User: The target is fluorescence recovery protein from Pseudanabaena.

Target sequence: MQVMNAGWTQVEEEVARKAFDIAYKREINALIDSVRSKASCLNEIEDMWHLHDFLSVKRHEVDGRYDYNLPMLVFVFAGLIKDGWITVNELEGLNSDKIAKIMALSYM

Starting nanobody, numbered sequentially along the chain: EVQLVESGGGLVQPGRSLTLSCAASGFTISSYVLGWYRQAPGKQRELVAAIVDDLTAYADSVKGRFTISRDNAKNSIYLQMNSLRPEDTALYYCAAKDMYSGDMYWGQGTQVTVSS

Structure prediction before any mutation:
């Protein structure tokens, strides 16, 4: 018997978890690279405060973006595609209705 | 021909409520991604709420105060705006996006002004 969890099959949940985790890894790696670049250019104390402000904003954004909640995943993936952290090919395995919704939302 | 017509905007005091309506014609809203955008003077247009099927999402600035809904029988979309603040002052647009063609349709906008 196929179990549907909030409209997601087990196969779809596996695809979703993988795509979610790889997007997170990509964004975190890019953030780390940004910090290294900014750190190499510190000359004045004001540069340190700008780096602090940058990190505060980024933490809020990342915490708000990565919430694994099945009812909301269509919106999460739309945002991830819009920002370039995943591609639609990495969501292959979701049903066509979900893909259509995600793609439509990503261009809103 | 597709049309979206907003109504319900106006001048209100901070802390009050307004309901915006958007009447759609030329298509059936049930198969579209629907949203409300706003644009304050000198600012970029921002998405404040979206609905697809029964799933809703909100901008952080309005979460908990605004509620998007739809009535498929009336072919209409609504935005309930509670606890209004001066920073909510903007021109509010209804929008619809076809999930398959990608076509994006806009209303003309309705002005909301929140001022003492």
């Amino acid at each position: 018997m196929q179990v549907m969890n909030a409209g997601w099959t087990q196969v779809e949940e596996e695809v979703a978890r993988k795509a979610f985790d790889i997007a997170y890894k990509r964004e975190i790696n890019a953030l780390i690279d940004s910090v290294r670049s900014k750190a190499s250019c510190l000359n004045e104390i004001e540069d340190m405060w700008h780096l602090h402000d940058f990190l505060s904003v980024k933490r809020h954004e990342v915490d708000g973006r990565y919430d694994y909640n099945l009812p909301m995943l269509v919106f999460v993936f739309a945002g991830l595609i819009k920002d370039g952290w995943i591609t639609v090919n990495e969501l292959e395995g979701l049903n066509s209705d979900k893909i259509a919704k995600i793609m439509a939302l990503s261009y809103m | 021909e597709v049309q979206l017509v907003e109504s319900g905007g106006g001048l209100v005091q901070p802390g009050r409520s307004l309901t915006l309506s958007c009447a759609a014609s030329g298509f059936t809203i049930s198969s579209y991604v629907l949203g409300w955008y706003r644009q304050a003077p000198g600012k970029q247009r921002e998405l404040v709420a979206a609905i697809v099927d029964d799933l809703t999402a909100y901008a952080d600035s309005v979460k908990g105060r605004f509620t998007i809904s739809r009535d498929n029988a009336k072919n209409s979309i609504y935005l309930q705006m509670n606890s209004l603040r001066p920073e909510d002052t903007a021109l509010y647009y209804c929008a619809a996006k076809d999930m398959y063609s990608g076509d994006m349709y806009w209303g003309q906008g309705t002005q909301v002004t929140v001022s003492s």

The structures and binding effects here are model predictions, so experiments might show something different.

I'm thinking about p.Ala57Asn with p.Lys97Leu for the binder. Worth it?

Model: Probably, yes. A gain in binding is predicted. In CDR2, Asn57 keeps alanine's contact with target Phe75 and also reaches Met72. In CDR3, Leu97 stays against target Ala104 but trades Tyr107 for Met108. Binder Met99 loses target Ala100, and binder Tyr100 loses its hydrogen bond to target Asp97. Either swap could drive the gain, and both carry forward into the reference, meaning the best design so far.

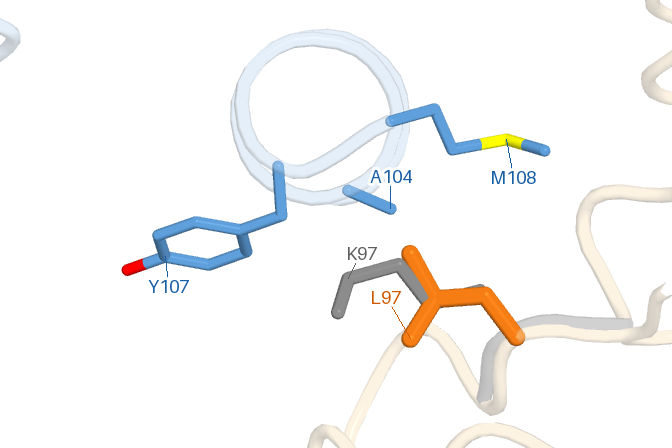
The p.Lys97Leu swap, with the old side chain gray, the new one orange and target Ala104, Tyr107 and Met108 blue. In every panel, a dashed line is a polar contact in that particular model; the text follows the consensus of the predictions, so the two can differ.

User: Where does the mutant with p.Val33Ile and p.Leu55Gly stand relative to the reference?

Model: Far behind it in predicted binding. In the reference, CDR1's Val33 rests against target Leu105 and Met108, and CDR2's Leu55 covers target Pro71 and Phe75. The mutant cannot be placed reliably. Glycine removes a hydrophobic side chain and may loosen the loop, though the two swaps aren't separated here.

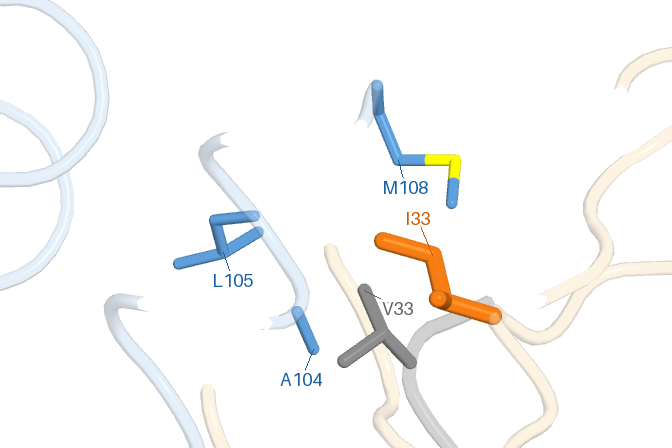
The p.Val33Ile swap beside target Ala104, Leu105 and Met108.

User: Is binding gained or reduced with p.Gly35Lys?

Model: Sharply reduced, the prediction says. Gly35 in CDR1 only grazes target Met108, and with lysine no dependable binding arrangement emerges. A long, charged side chain may simply find no room there.

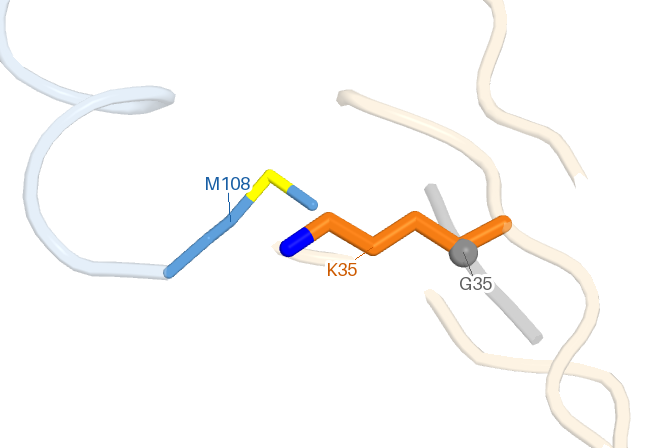
The p.Gly35Lys swap near target Met108.

User: Would the p.Leu55Trp mutant bind better or worse than the reference?

Model: Worse, as modelled. Tryptophan keeps target Phe75 but leaves Pro71 for Val74 and Lys98. Binder Asp53 gains packing against target Lys101, while binder Tyr100 loses target Ala100. The bulky ring seems to shift the fit, so reaching new residues need not help.

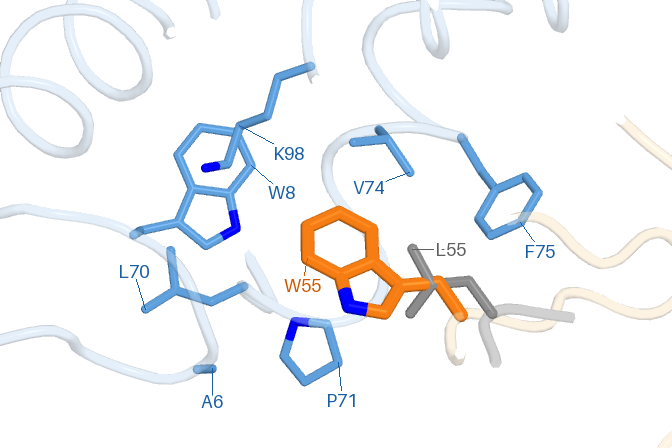
The p.Leu55Trp swap among target residues including Pro71, Val74, Phe75 and Lys98.

User: Is p.Gly35Ser likely to strengthen binding?

Model: No, it is predicted to weaken it greatly. Glycine's faint contact with target Met108 gives way to a complex too uncertain to interpret. Since even small, uncharged serine fares badly, the binder may need the space or backbone freedom that glycine provides.

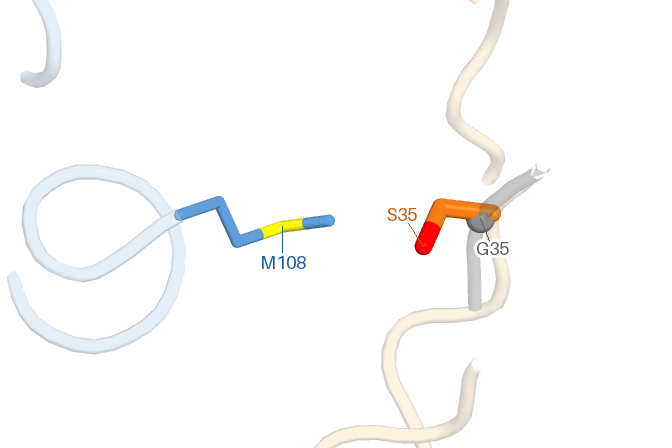
The p.Gly35Ser swap near target Met108.

User: Is p.Met99Gln with p.Tyr100Lys worth making?

Model: Probably not; binding is predicted to fall. In CDR3, Met99 lies against target Lys101 and Ala104, whereas glutamine keeps only Ala104. Binder Tyr100 meets target Ala100, but its replacement finds no lasting partner. Lost packing at either position could explain the drop.

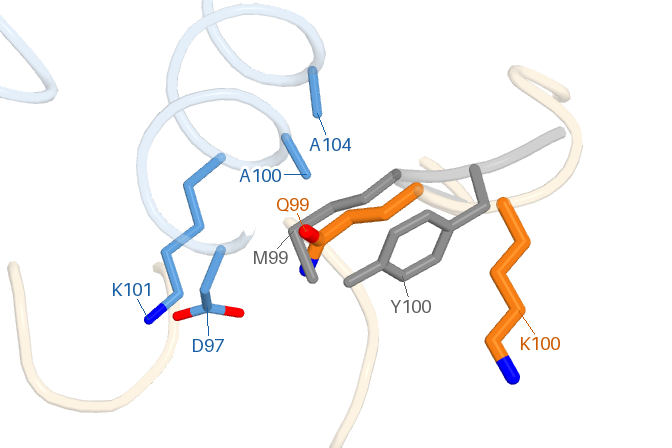
The p.Met99Gln and p.Tyr100Lys swaps with target Asp97, Ala100, Lys101 and Ala104.

User: Where does p.Asn57Phe plus p.Leu97Met leave the binder?

Model: Behind the reference in computed binding. Phe57 retains target Phe75 but loses Met72, while Met97 adds target Tyr107 to leucine's contacts with Ala104 and Met108. Losing Met72 may outweigh that addition, though neither swap is tested alone.

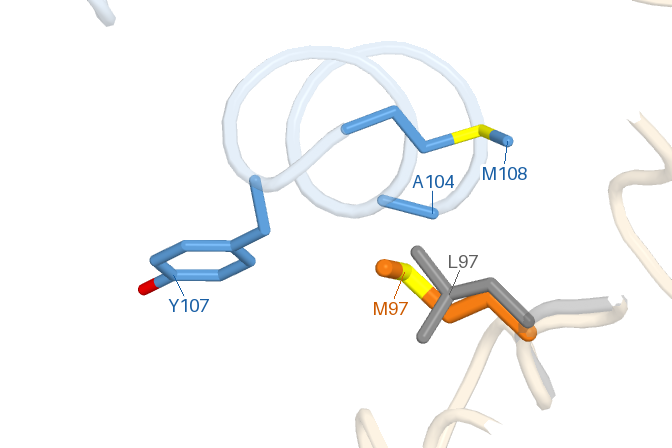
The p.Leu97Met swap beside target Ala104, Tyr107 and Met108.

User: Is binding gained or reduced with p.Val33Leu?

Model: Reduced, by prediction. Leucine keeps valine's contacts with target Leu105 and Met108 and adds Ala104, and binder Tyr100 regains its hydrogen bond to target Asp97. These contacts don't explain the loss.

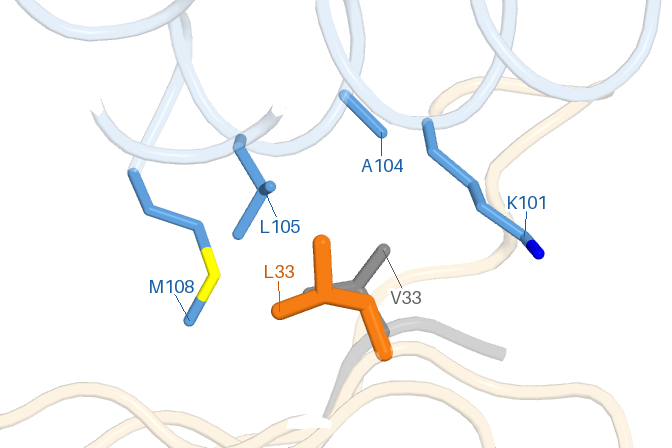
The p.Val33Leu swap with target Lys101, Ala104, Leu105 and Met108.

User: Would the p.Gly102Arg mutant bind better or worse?

Model: Better than the reference, as predicted here. Gly102 in CDR3 has no stable contact with the target. Arginine reaches Met103 and Tyr107 on a target helix, lying against both and hydrogen bonding to the tyrosine. Its long stem and polar tip plausibly suit this partly oily, partly polar patch. Arg102 joins the reference.

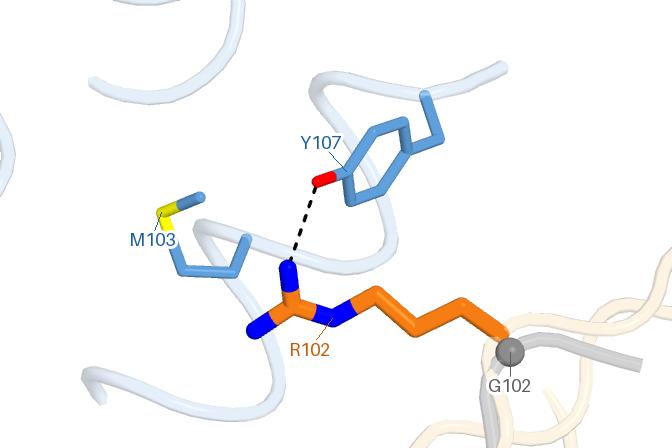
The p.Gly102Arg swap beside target Met103 and Tyr107.

User: Is p.Val52Tyr with p.Met99Val likely to strengthen binding?

Model: No, much weaker binding is expected. CDR2's Val52 normally sits against target Phe75 and Lys101, and binder Met99 against target Lys101 and Ala104. The mutant has no trustworthy placement. Tyrosine might crowd the first site, or valine might fall short at the second.

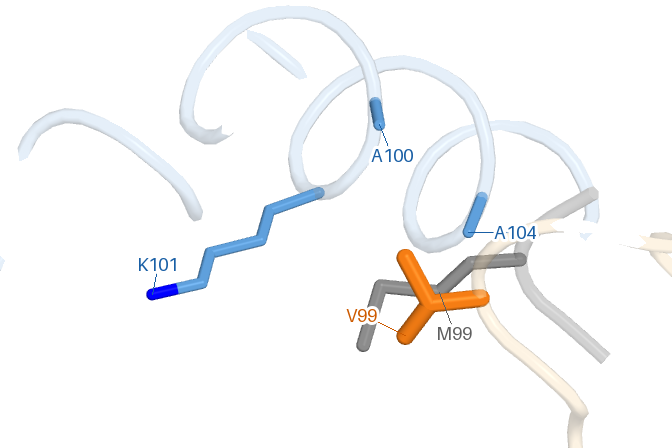
The p.Met99Val swap with target Ala100, Lys101 and Ala104.

User: I'm considering p.Asp53Trp with p.Arg102Trp. Worth it?

Model: Probably not; binding is predicted to fall steeply. The swaps remove both the salt bridge from CDR2's Asp53 to target Lys101 and the arginine that engages target Met103 and Tyr107. Where the mutant would sit is unclear. Lost polar interactions or added bulk could be responsible.

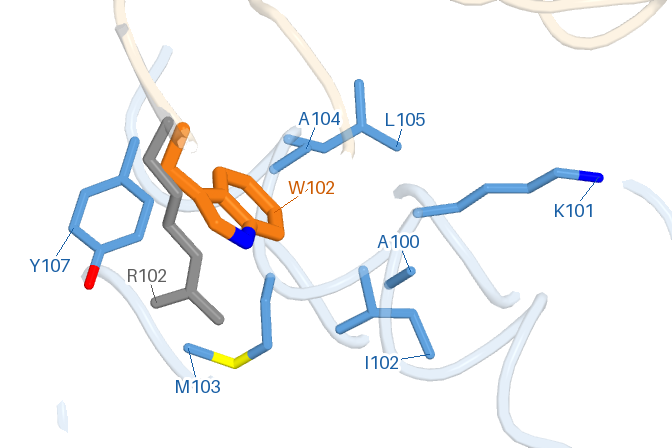
The p.Arg102Trp swap, with the mutant laid onto the reference's pose, near target residues including Met103, Ala104 and Tyr107.

User: Where does the mutant with p.Leu55Phe and p.Arg102His stand?

Model: Behind the reference in the predictions. Phe55 touches target Pro71 and Phe75, just as leucine does. His102 meets target Ala104 and Tyr107, but lacks arginine's hydrogen bond and its contact with target Met103. Shorter reach is a possible cause, although the larger ring at binder position 55 may also matter.

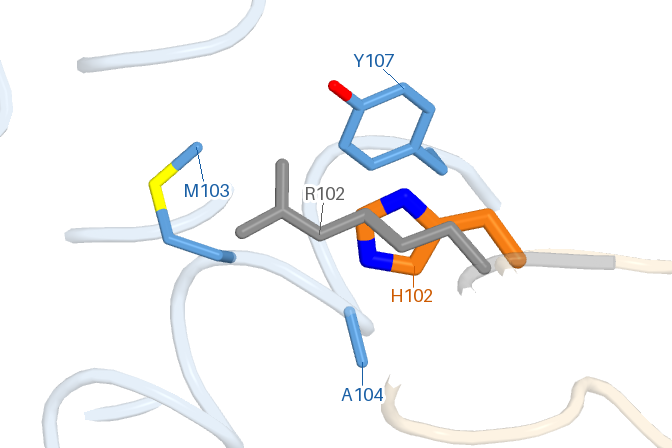
The p.Arg102His swap beside target Met103, Ala104 and Tyr107.

User: Is binding gained or reduced with p.Val33Ile and p.Met99Glu?

Model: Neither; predicted binding is about unchanged, so the reference stays. Ile33 keeps valine's contacts with target Leu105 and Met108. Glu99 retains target Lys101, loses Ala104 and brings its negative charge near target Asp97, to which binder Tyr100 now hydrogen bonds. These effects may cancel. Isoleucine's being tolerated here also points to p.Leu55Gly as the likelier cause of their earlier joint drop.

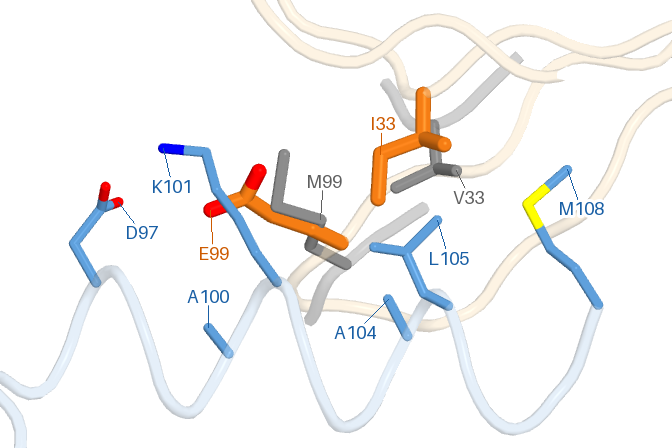
The p.Met99Glu and p.Val33Ile swaps among target residues including Asp97, Lys101, Leu105 and Met108.

User: Would a mutant with p.Ala50Met and p.Val52Leu bind better or worse?

Model: Neither; it is modelled as about the same. In CDR2, Ala50 only brushes target Phe75 and Leu105, while methionine settles against both and Met108. Leu52 keeps target Lys101 but exchanges Phe75 for Leu105. Binder Val33 gains target Ala104, binder Leu97 gains target Tyr107, and framework Tyr37 hydrogen bonds to the backbone of target Met108. Why the extra contacts bring no benefit is unclear, and neither swap is kept.

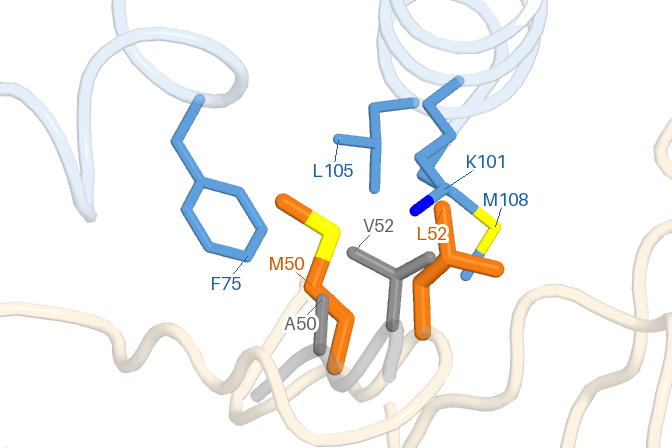
The p.Val52Leu and p.Ala50Met swaps with target Phe75, Lys101, Leu105 and Met108.

User: Is p.Asn57Ala likely to strengthen binding?

Model: No, weaker binding is predicted. Alanine still touches target Phe75 but no longer Met72, and binder Arg102 loses target Met103. This reversal isolates position 57 and suggests that asparagine contributes to the first mutant's gain. Both alanine and phenylalanine miss target Met72, so fit seems to matter more than size.

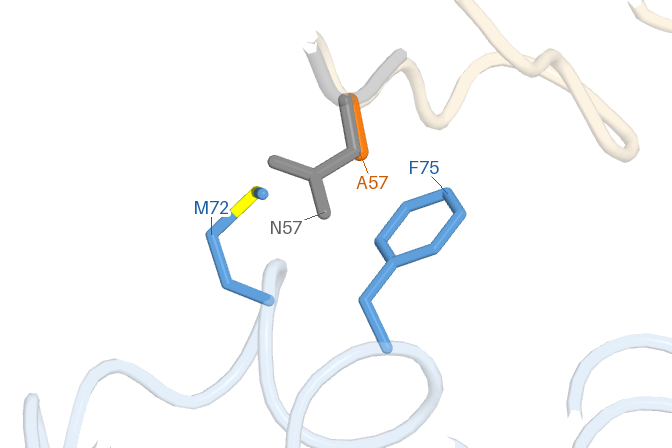
The p.Asn57Ala swap beside target Met72 and Phe75.

User: What about p.Val52Lys? Worth it?

Model: Probably not; a large fall in binding is predicted. The binder sits differently, with Lys52 against target Met108 instead of valine's partners, Phe75 and Lys101. A positive charge is probably hard to accommodate in a packed site beside the target's own lysine.

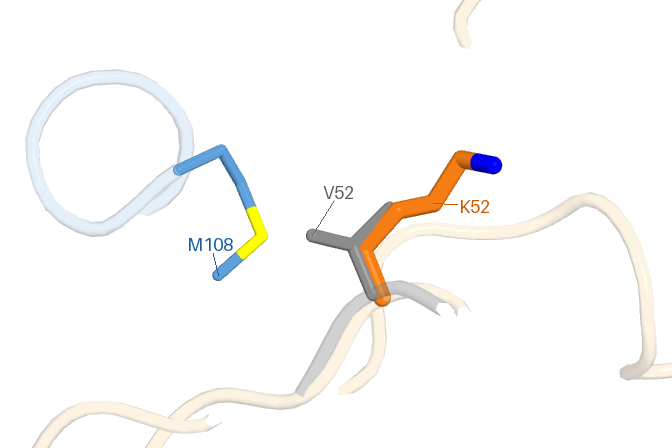
The p.Val52Lys swap near target Met108, with the old binder laid onto the new pose.

User: Where does p.Leu97Lys with p.Arg102Met stand relative to the reference?

Model: Ahead of it in predicted binding. Lys97 keeps target Ala104 and Met108 and adds Tyr107. Met102 gives up arginine's hydrogen bond but retains target Met103 and Tyr107 and adds Ala104, which binder Val33 now touches too. Long, flexible side chains appear to suit this helix face even without that bond. The credit can't be divided between the swaps, and both enter the reference.

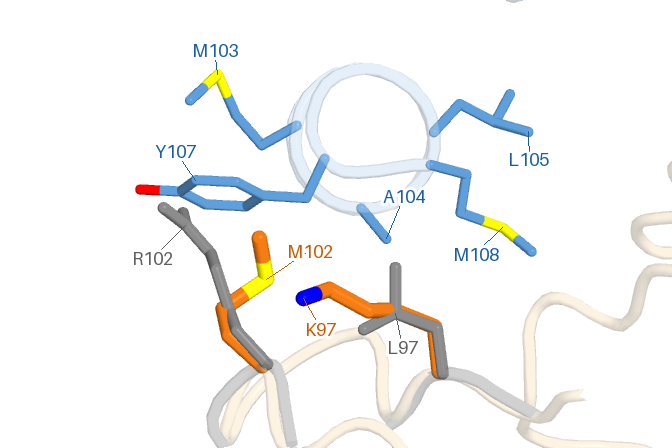
The p.Leu97Lys and p.Arg102Met swaps with target Met103, Ala104, Leu105, Tyr107 and Met108.

User: Is binding gained or reduced with p.Val33Met and p.Gly35Pro?

Model: Greatly reduced, according to the prediction. Binder Val33 nestles against target Ala104, Leu105 and Met108, with binder Gly35 just skimming the last, but the mutant yields no convincing complex. Proline may distort the backbone, in keeping with the other losses on replacing Gly35, and methionine may add crowding.

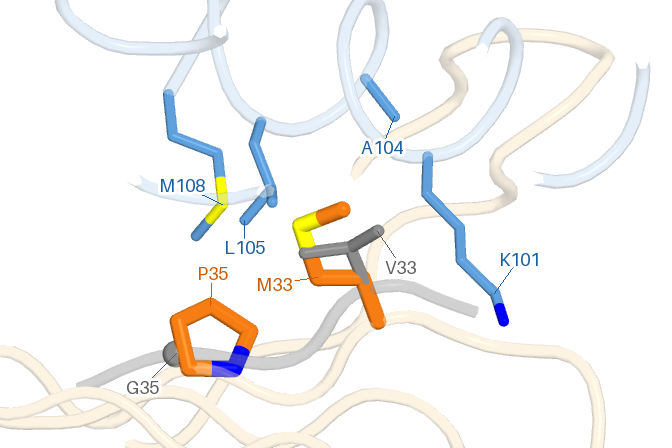
The p.Val33Met and p.Gly35Pro swaps with target Lys101, Ala104, Leu105 and Met108.

User: Which design comes out best overall?

Model: The one carrying p.Ala57Asn and p.Gly102Met relative to the start, with position 97 back at lysine. Its predicted binding is far better than the starting nanobody's, and the interface is modelled with moderate confidence.

Final sequence: EVQLVESGGGLVQPGRSLTLSCAASGFTISSYVLGWYRQAPGKQRELVAAIVDDLTNYADSVKGRFTISRDNAKNSIYLQMNSLRPEDTALYYCAAKDMYSMDMYWGQGTQVTVSS

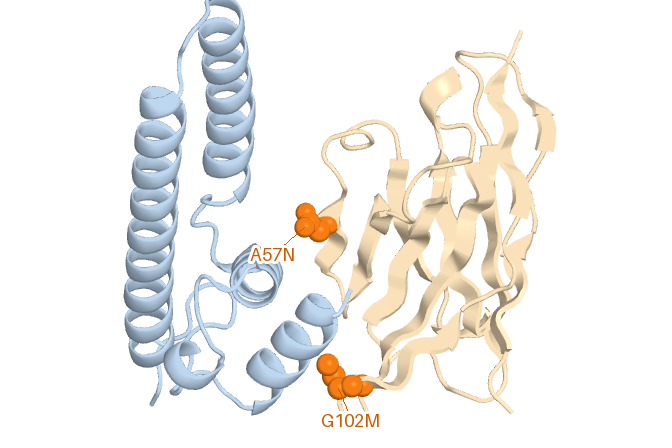
The final complex, with the target pale blue, the binder pale orange and the side chains from p.Ala57Asn and p.Gly102Met as orange spheres.

User: What does this target want from a binder?

Model: The predictions favor close packing on two target patches. At target Pro71, Met72 and Phe75, they favor medium-sized aliphatic side chains at binder positions 52 and 55, and Asn57 to reach Met72. Nearby, binder Asp53 forms a salt bridge with target Lys101, though its contribution is never isolated.

Along target Ala100 to Met108, they favor compact Val33, with isoleucine apparently tolerated, and long, flexible CDR3 side chains: Lys97, Met99 and methionine or arginine at 102, reaching target Met103 and Tyr107. Binder Tyr100 covers target Ala100, while binder Tyr37, Leu47 and Met104 gather around target Met108.

On the binder, the predictions argue against replacing Gly35, or placing lysine at 52, tryptophan at 55 or leucine at 33. Glycine at 55 and aromatic rings at 52, 53, 57 or 102 also look unfavorable, although that evidence comes only from paired swaps. Extra contacts alone do not reliably improve predicted binding.